Researcher: A tryptophan on the target's surface lies against several side chains of our starting nanobody. The target is an OB domain-containing protein from Archaea.

Target: MKAKDLRAESKVDSIELTVTSKGEVREFSSRSGAVGKVCDCKVKDADGDELQVTLWNEEIERVQANDRIRISNGWVREWRGNLQVSAGRYGRLEVLK

Starting nanobody: QVQLQESGGGLVQAGGSLRLSCAASGNFIRDRPVGWYRQAPGKERELVAGITSGGSTDYADSVKGRFTISRDNAKNTVYLQMNSLKPEDTAVYYCAVAKGTLPDGDEIYAYWGQGTQVTVSS

A model of the two together, with the target as the first chain:
């Protein structure tokens, strides 16, 4: 899939992205009491279209600027007018060579 | 960059009241889920009160009937009215704004203020 095919509040089967920068790492608390870390990254697809990827917990240390990544069975959210993709609970984030 | 600012904390005697305010730059708070958390020394940060984008509220059992969360979208501000305060309510109170939800619908608060101290003397 490409960035232009994504819709907020929908699944993404597979998308390949290049990380251009990592944002600030933030602590989170969930309403149910879970705690952890979250980081938004700026990314581009093969067409050069920009979007964001949300990294959760251990994903943050696995992903660096300029990495190519694949997200499978991911989820698309909208935040502050930007689409954000994450692997979430059931998806997978892979760092490609 | 979003900045959240709590105000209204202070020292109050048991049985007293305080009203906390949480404001942010721009429209960051407007129509978003907001939570008030507190953290006492040596304890974990706990959710005290939440308000959804639609205005529904929920409370920790320890504060039900005493605390009221509310919002004023025209002022981009969320409030926590705290009545019948007890020494156990002594803590730093934090405003938090939701970033989104996990796939299971669990709300995620990732934007935090600096905190305001509330001290309740006996």
């Amino acid at each position: 899939m490409k960035a232009k095919d994504l819709r907020a509040e929908s699944k993404v089967d597979s998308i390949e992205l290049t990380v251009t920068s990592k944002g600030e790492v933030r602590e989170f608390s969930s309403r149910s009491g879970a705690v952890g870390k979250v980081c938004d990254c700026k990314v581009k697809d093969a067409d050069g279209d920009e979007l964001q990827v949300t990294l959760w917990n251990e994903e943050i240390e696995r992903v660096q600027a300029n990495d190519r990544i694949r997200i499978s069975n991911g989820w698309v959210r909208e935040w502050r007018g930007n689409l954000q993709v994450s692997a979430g609970r059931y998806g997978r984030l892979e760092v490609l060579k | 960059q979003v900045q959240l600012q709590e105000s209204g904390g202070g020292l109050v005697q048991a049985g007293g009241s305080l009203r906390l305010s949480c404001a942010a730059s721009g429209n960051f708070i407007r129509d978003r889920p907001v939570g008030w958390y507190r953290q006492a020394p040596g304890k974990e940060r706990e959710l005290v009160a939440g308000i959804t984008s639609g205005g529904s509220t929920d409370y920790a059992d320890s504060v039900k009937g005493r605390f009221t969360i509310s919002r004023d979208n025209a002022k981009n501000t969320v409030y926590l009215q705290m009545n019948s305060l007890k020494p156990e309510d002594t803590a730093v109170y934090y405003c938090a704004v939701a970033k989104g939800t996990l796939p299971d619908g669990d709300e995620i608060y990732a934007y935090w203020g600096q905190g305001t101290q509330v001290t309740v003397s006996s």

Numbering runs sequentially along each chain, without an antibody scheme. How does the binder meet that tryptophan?

Modeller: It is target W79, touched by binder F28, R32 and Y111, while CDR3 runs alongside target S29 to S32. Every structure and outcome here is a model's prediction, untested by experiment.

Researcher: Take binder D104→E with Y109→W, both in CDR3. D104 has no stable contact; Y109 pairs backbones with target S29 and hydrogen-bonds to target R31.

Modeller: The pair is predicted to diminish binding greatly. The variant has no reliable placement, so contacts cannot say which change is responsible.

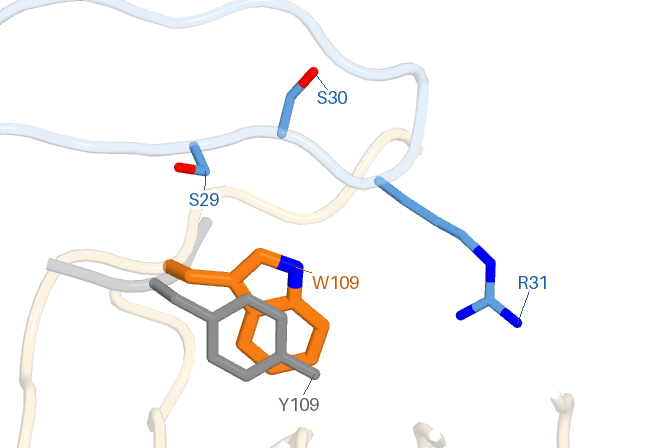
Binder Y109→W near target S29, S30 and R31, with the old side chain gray, the new one orange and target residues blue. Throughout, dashed lines are the polar contacts of just the one model drawn; only those that persist from model to model count as bonds in the text.

Researcher: What about binder D58→M and D106→A? D58, in CDR2, forms a salt bridge with target R31. D106 hydrogen-bonds to target S30 and S32 and the backbone of R31 and S32.

Modeller: That variant comes out far behind in the prediction, with an uncertain pose. Neither replacement has a carboxylate to maintain those bonds, a plausible cause.

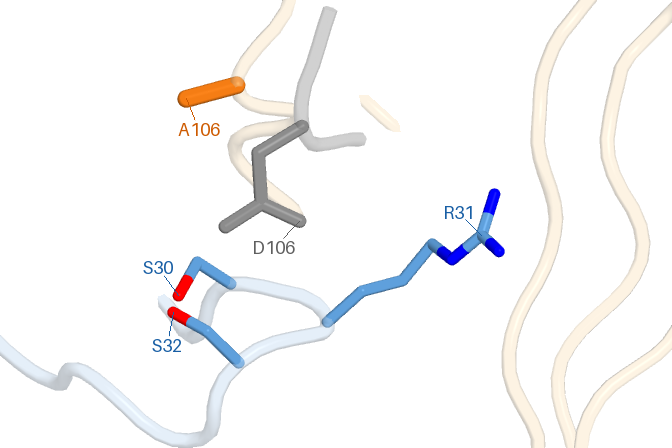
Binder D106→A with target S30, R31 and S32.

Researcher: Binder Y111, late in CDR3, rests against target R26 and W79 and hydrogen-bonds to the latter. Does Y111→I suit that spot?

Modeller: It is inferior by the score, and its position on the target is unresolved. Isoleucine lacks both the flat ring and the hydroxyl, either of which may matter.

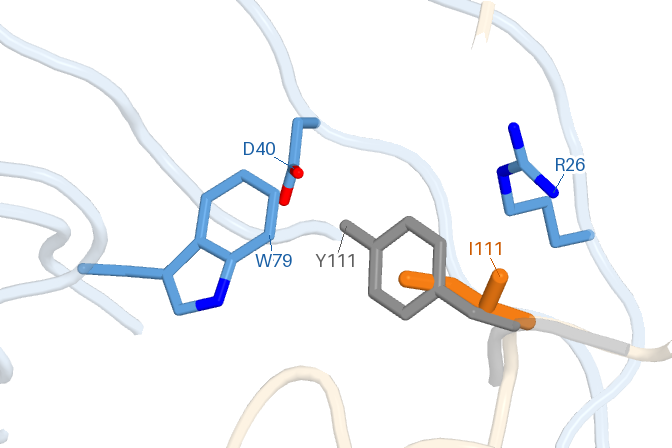
Binder Y111→I with target R26, D40 and W79.

Researcher: And binder I51→W with A110→Y? I51, in CDR2, has no lasting contact, and A110 grazes target R26, E27, F28 and V38.

Modeller: Together they are predicted to destabilize the complex. No dependable pose emerges, so crowding by either large ring is only a guess.

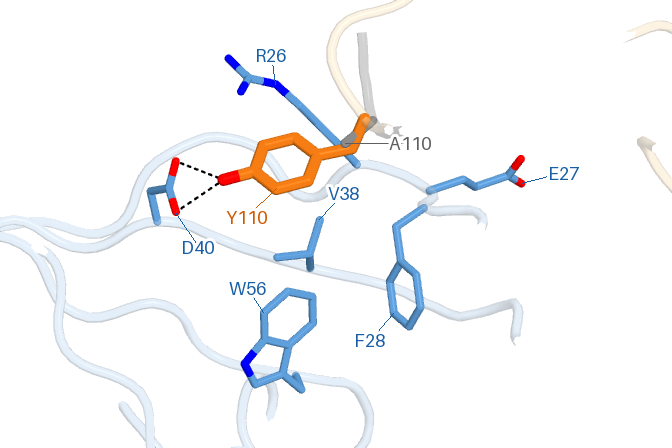
Binder A110→Y among target R26, E27, F28, V38, D40 and W56.

Researcher: Consider binder K99→L and E107→D, in CDR3. K99 touches target V38, forms a salt bridge with D40 and hydrogen-bonds to Q84. E107 holds target R31 through backbone and charge.

Modeller: The prediction is about level, so the start remains the running best. L99 meets target W56, and D107 keeps the hold on R31. Binder P103 gains target W75, and binder D104 gains R89. The lysine's salt bridge seems replaceable.

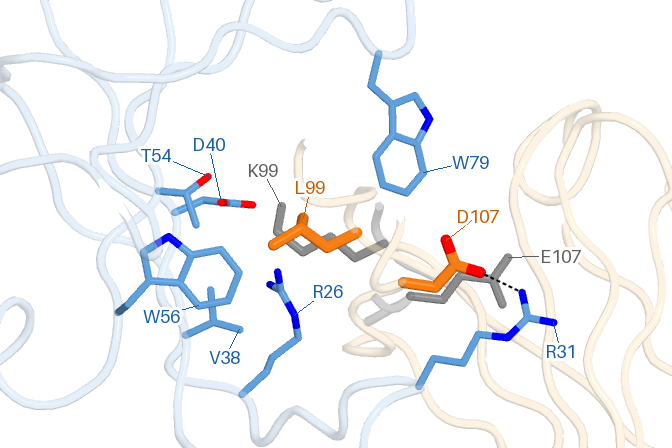
Binder K99→L and E107→D with target R26, R31, V38, D40, T54, W56 and W79.

Researcher: How do binder D104→G and Y109→E fare? Again D104 has no regular partner, while Y109 bonds to target S29 and R31.

Modeller: They are far inferior by the score, without a trustworthy pose. Glycine could loosen the loop, or glutamate could suit the tyrosine's place poorly; the effects are inseparable here.

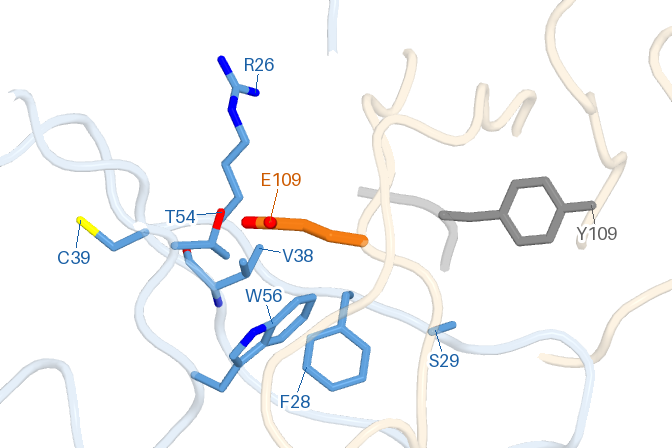
Binder Y109→E, laid onto the earlier design's pose, with target R26, F28, S29, V38, C39, T54 and W56.

Researcher: What does binder D106→G do alone, removing the side chain that bonds to target S30 through S32?

Modeller: It is predicted to destabilize the complex severely, and no convincing placement remains. The aspartate probably anchors this target loop, though glycine's flexibility could add to the loss.

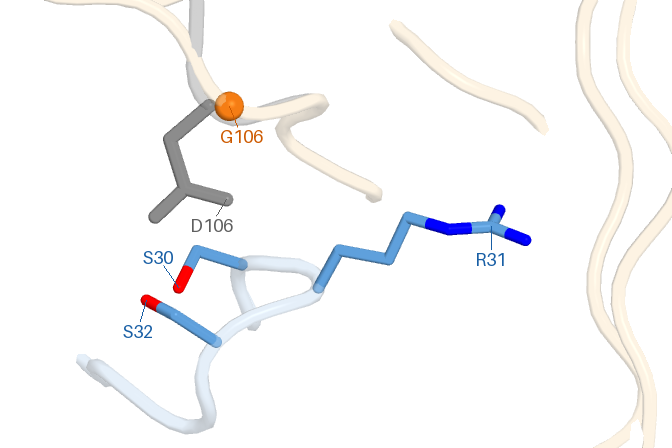
Binder D106→G beside target S30, R31 and S32.

Researcher: Now binder G50→S in CDR2 and G100→F in CDR3. G50 only brushes target R31, and G100 has no consistent contact.

Modeller: This variant comes out ahead in the prediction and becomes the running best. S50 still just brushes R31, while F100 lies against target T54, W56 and R77. Binder P103 reaches target W75, and binder D104 and D106 form salt bridges with R89. Binder D58 loses target R31, and binder K99 loses V38 and Q84. The ring covering an aromatic patch is the likelier cause, but it is not isolated.

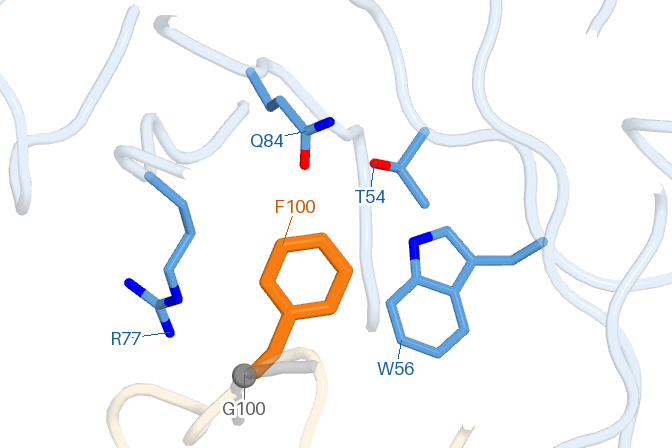
Binder G100→F with target T54, W56, R77 and Q84.

Researcher: From there, take binder F28→H and F100→Y. The binder's F28, in CDR1, touches target W79; F100 covers target T54, W56 and R77.

Modeller: Predicted binding hardly moves, and neither is kept. H28 lets go of W79. Y100 contacts target V38, T54 and W56 and hydrogen-bonds to D40. The patch apparently accepts tyrosine too, although gains and losses might cancel.

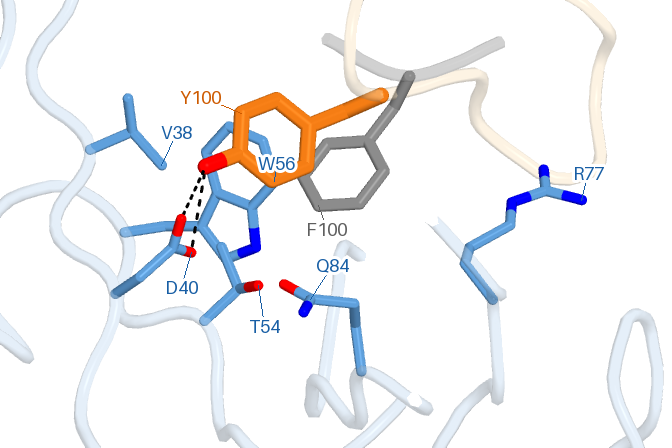
Binder F100→Y with target V38, D40, T54, W56, R77 and Q84.

Researcher: What of binder F100→D with A110→Y? That replaces the ring on target T54, W56 and R77, and the alanine skimming target R26, E27, F28 and V38.

Modeller: The prediction puts it far behind. D100 forms a salt bridge with target R77, and Y110 presses against target R26, F28 and V38. A charge pair may be poor compensation for uncovering W56, but Y110 appears in an earlier losing variant and could share the blame.

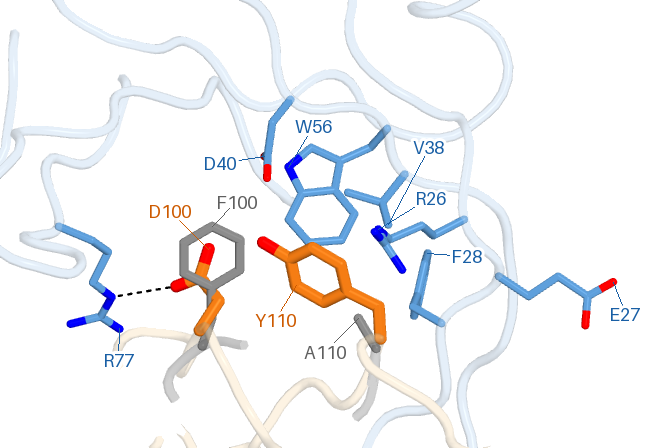
Binder A110→Y and F100→D with target R26, E27, F28, V38, D40, W56 and R77.

Researcher: And binder F100→W with Y111→T? F100 sits on that same patch, and Y111 against target R26 and W79.

Modeller: These are predicted to diminish binding sharply. W100 keeps target T54 and W56 but loses R77; T111 hydrogen-bonds to R26 but leaves W79. Binder K99 also ends up near the like charge of target R26. Losing the tyrosine probably contributes, given the isoleucine result, so tryptophan's own effect is unclear.

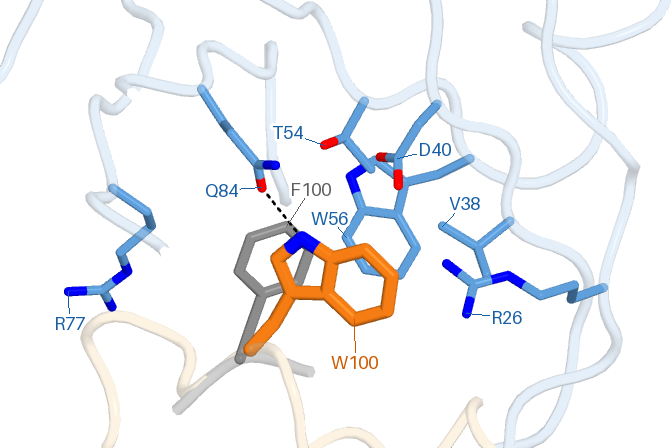
Binder F100→W with target R26, V38, D40, T54, W56, R77 and Q84.

Researcher: Binder R32, in CDR1, leans on target W79, and binder D104 now pairs with target R89. What happens with R32→K and D104→W?

Modeller: The variant is inferior by the score. K32 retains W79, and W104 lies against R89, but the salt bridges from binder 104 and 106 to R89 disappear. That arginine may prefer an acidic partner, though the lysine could also cost something.

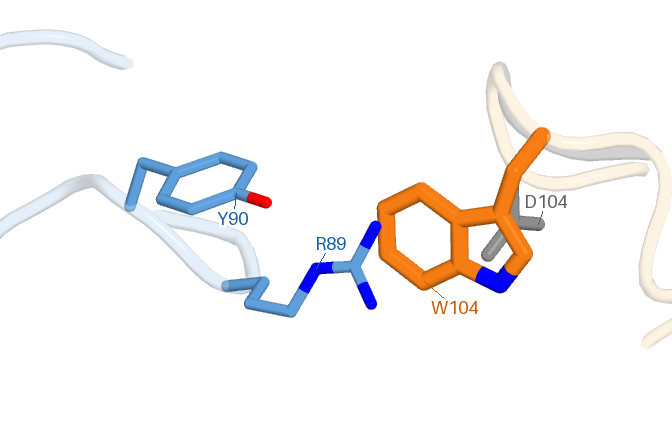
Binder D104→W with target R89 and Y90.

Researcher: Take binder Y109→D by itself. The tyrosine pairs backbones with target S29 and lies along S29, S30 and R31.

Modeller: A large destabilization of the complex is predicted, with no settled pose. Aspartate is generally poor at forming strands, so it may undermine the backbone pairing despite the nearby arginine.

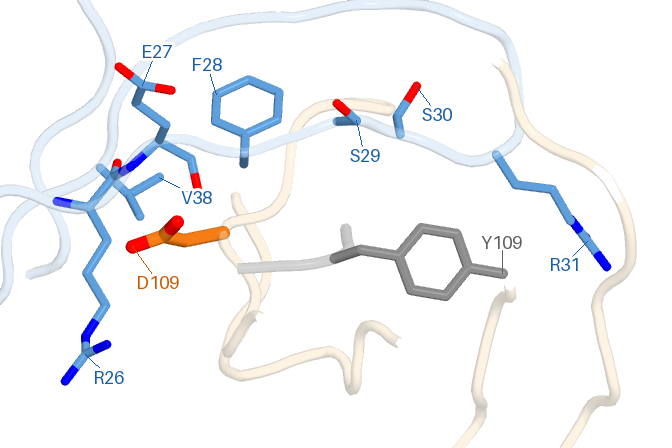
Binder Y109→D, laid onto the earlier design's pose, with target R26 through R31 and V38.

Researcher: Binder D58 has no persistent contact in the running best. What does D58→Y bring?

Modeller: It is roughly equal by the score and is not kept. Y58 merely grazes target R31, while binder Y109 loses some packing against target S29 and S30. Position 58 looks peripheral.

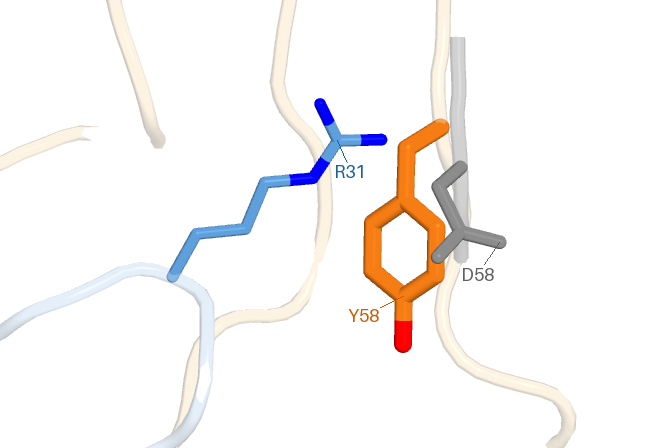
Binder D58→Y near target R31.

Researcher: And binder K99→I, where the lysine's remaining contact is its salt bridge with target D40?

Modeller: That is predicted to boost binding and joins the running best. I99 nestles against target V38 and D40, and its backbone hydrogen-bonds to Q84. Binder F100 gains target W75, Q84 and S86, while binder F28 leaves W79. Isoleucine's branching near the backbone may help seat the neighbouring ring; leucine, paired with another change, gives no such gain in the starting design.

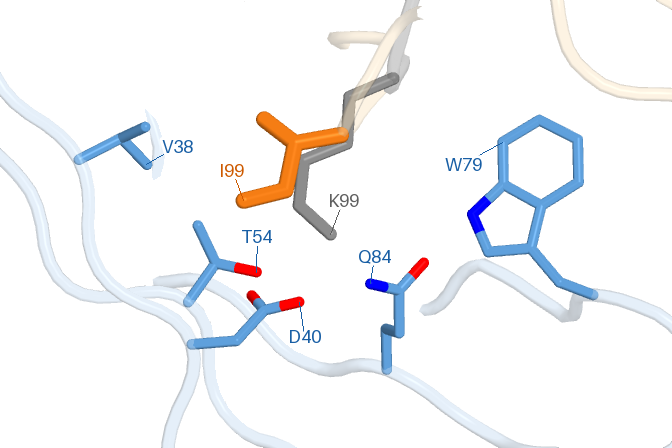
Binder K99→I with target V38, D40, T54, W79 and Q84.

Researcher: How about binder T101→R with Y109→W? T101, in CDR3, touches target R77 and bonds to it through the backbone. Y109 pairs with target S29 and touches R31.

Modeller: They come out far behind in the prediction. Both backbone bonds survive, but the packing against R77 and R31 goes, and binder I99 and F100 lose target Q84. Arginine beside target R77 may be repelled, and tryptophan may fit badly; neither is isolated.

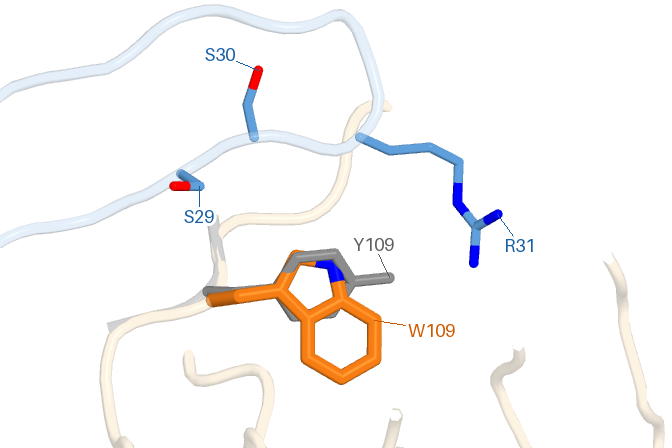
Binder Y109→W with target S29, S30 and R31.

Researcher: Binder D106 bonds to target S30 through S32 and now also pairs with R89. What is the result of D106→S?

Modeller: Predicted binding is greatly diminished. S106 holds no lasting contact, and binder L102 loses target R89. A short, neutral hydroxyl apparently cannot replace a carboxylate accepting several hydrogen bonds, consistent with the alanine and glycine variants.

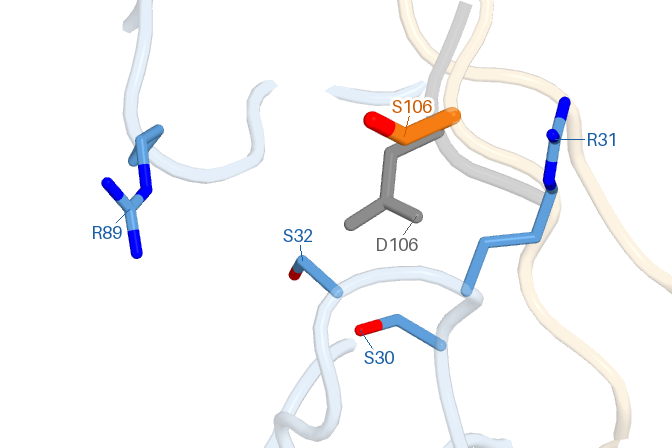
Binder D106→S with target S30, R31, S32 and R89.

Researcher: Consider binder F28→Y and S53→T. The binder's F28 currently has no stable partner, and S53, in CDR2, lightly touches target W79.

Modeller: The prediction is essentially a tie, so the running best stands. Y28 reaches W79, while T53 has no regular contact. With the histidine variant, this suggests binder position 28 contributes little.

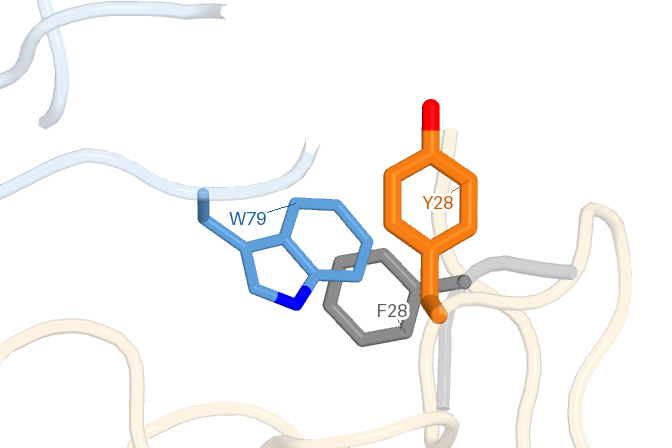
Binder F28→Y beside target W79.

Researcher: What about binder R30→M and T101→V? R30, in CDR1, skims target R80; T101 has its packing and backbone bond with target R77.

Modeller: The pair is superior by the score, and both are kept. M30 still only skims R80, while V101 retains R77 and adds target W79. Binder D31 gains a hydrogen bond to the backbone of target R80, and binder E107 regains its salt bridge with target R31. Valine's extra methyl may suit the tryptophan, and removing a positive charge near R80 may help, but the credit cannot be divided.

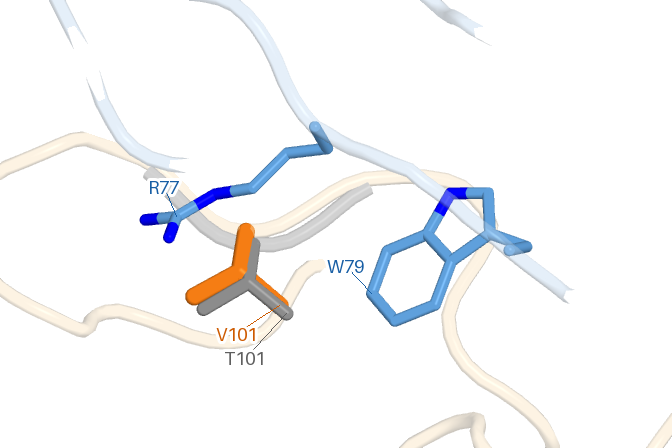
Binder T101→V with target R77 and W79.

Researcher: Which design is best overall?

Modeller: That last variant, carrying binder R30→M, G50→S, K99→I, G100→F and T101→V. It comes out far ahead of the start in the prediction, with a confidently modelled interface.

Final nanobody: QVQLQESGGGLVQAGGSLRLSCAASGNFIMDRPVGWYRQAPGKERELVASITSGGSTDYADSVKGRFTISRDNAKNTVYLQMNSLKPEDTAVYYCAVAIFVLPDGDEIYAYWGQGTQVTVSS

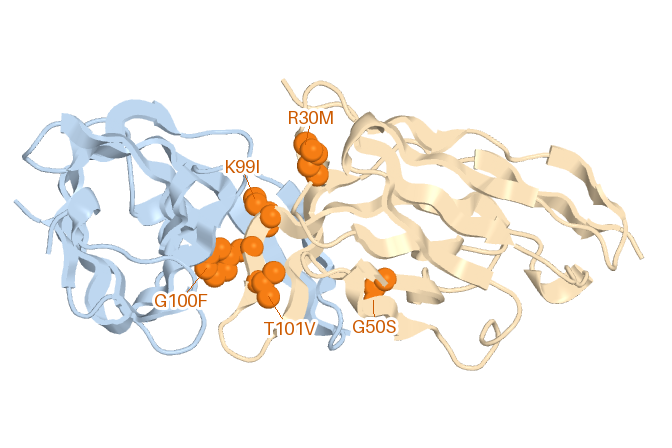
The whole final complex, with the target pale blue, the binder pale orange and side chains that differ from the start as orange spheres.

Researcher: So what does this target want from a binder?

Modeller: The predictions favor a CDR3 that combines a polar anchor with a nonpolar patch. The anchor is aspartate at binder 106, bonding to target S30 through S32. Beside it, an acid at binder 107 meets target R31, and tyrosine at binder 109 pairs backbones with target S29. Binder I108 touches target F28 and W56, though no variant probes it.

For the patch, they favor isoleucine at binder 99 against target V38 and D40, phenylalanine or possibly tyrosine at 100 over target W56, and valine at 101 against target R77 and W79. Tyrosine at binder 111, beside target R26, is also worth keeping.

They most clearly disfavor shortening binder D106, putting an acid at 109 or swapping Y111 for isoleucine. On weaker evidence from paired changes, avoid aspartate at binder 100, arginine at 101, tryptophan at 104 or 109, and a bulky ring at 110.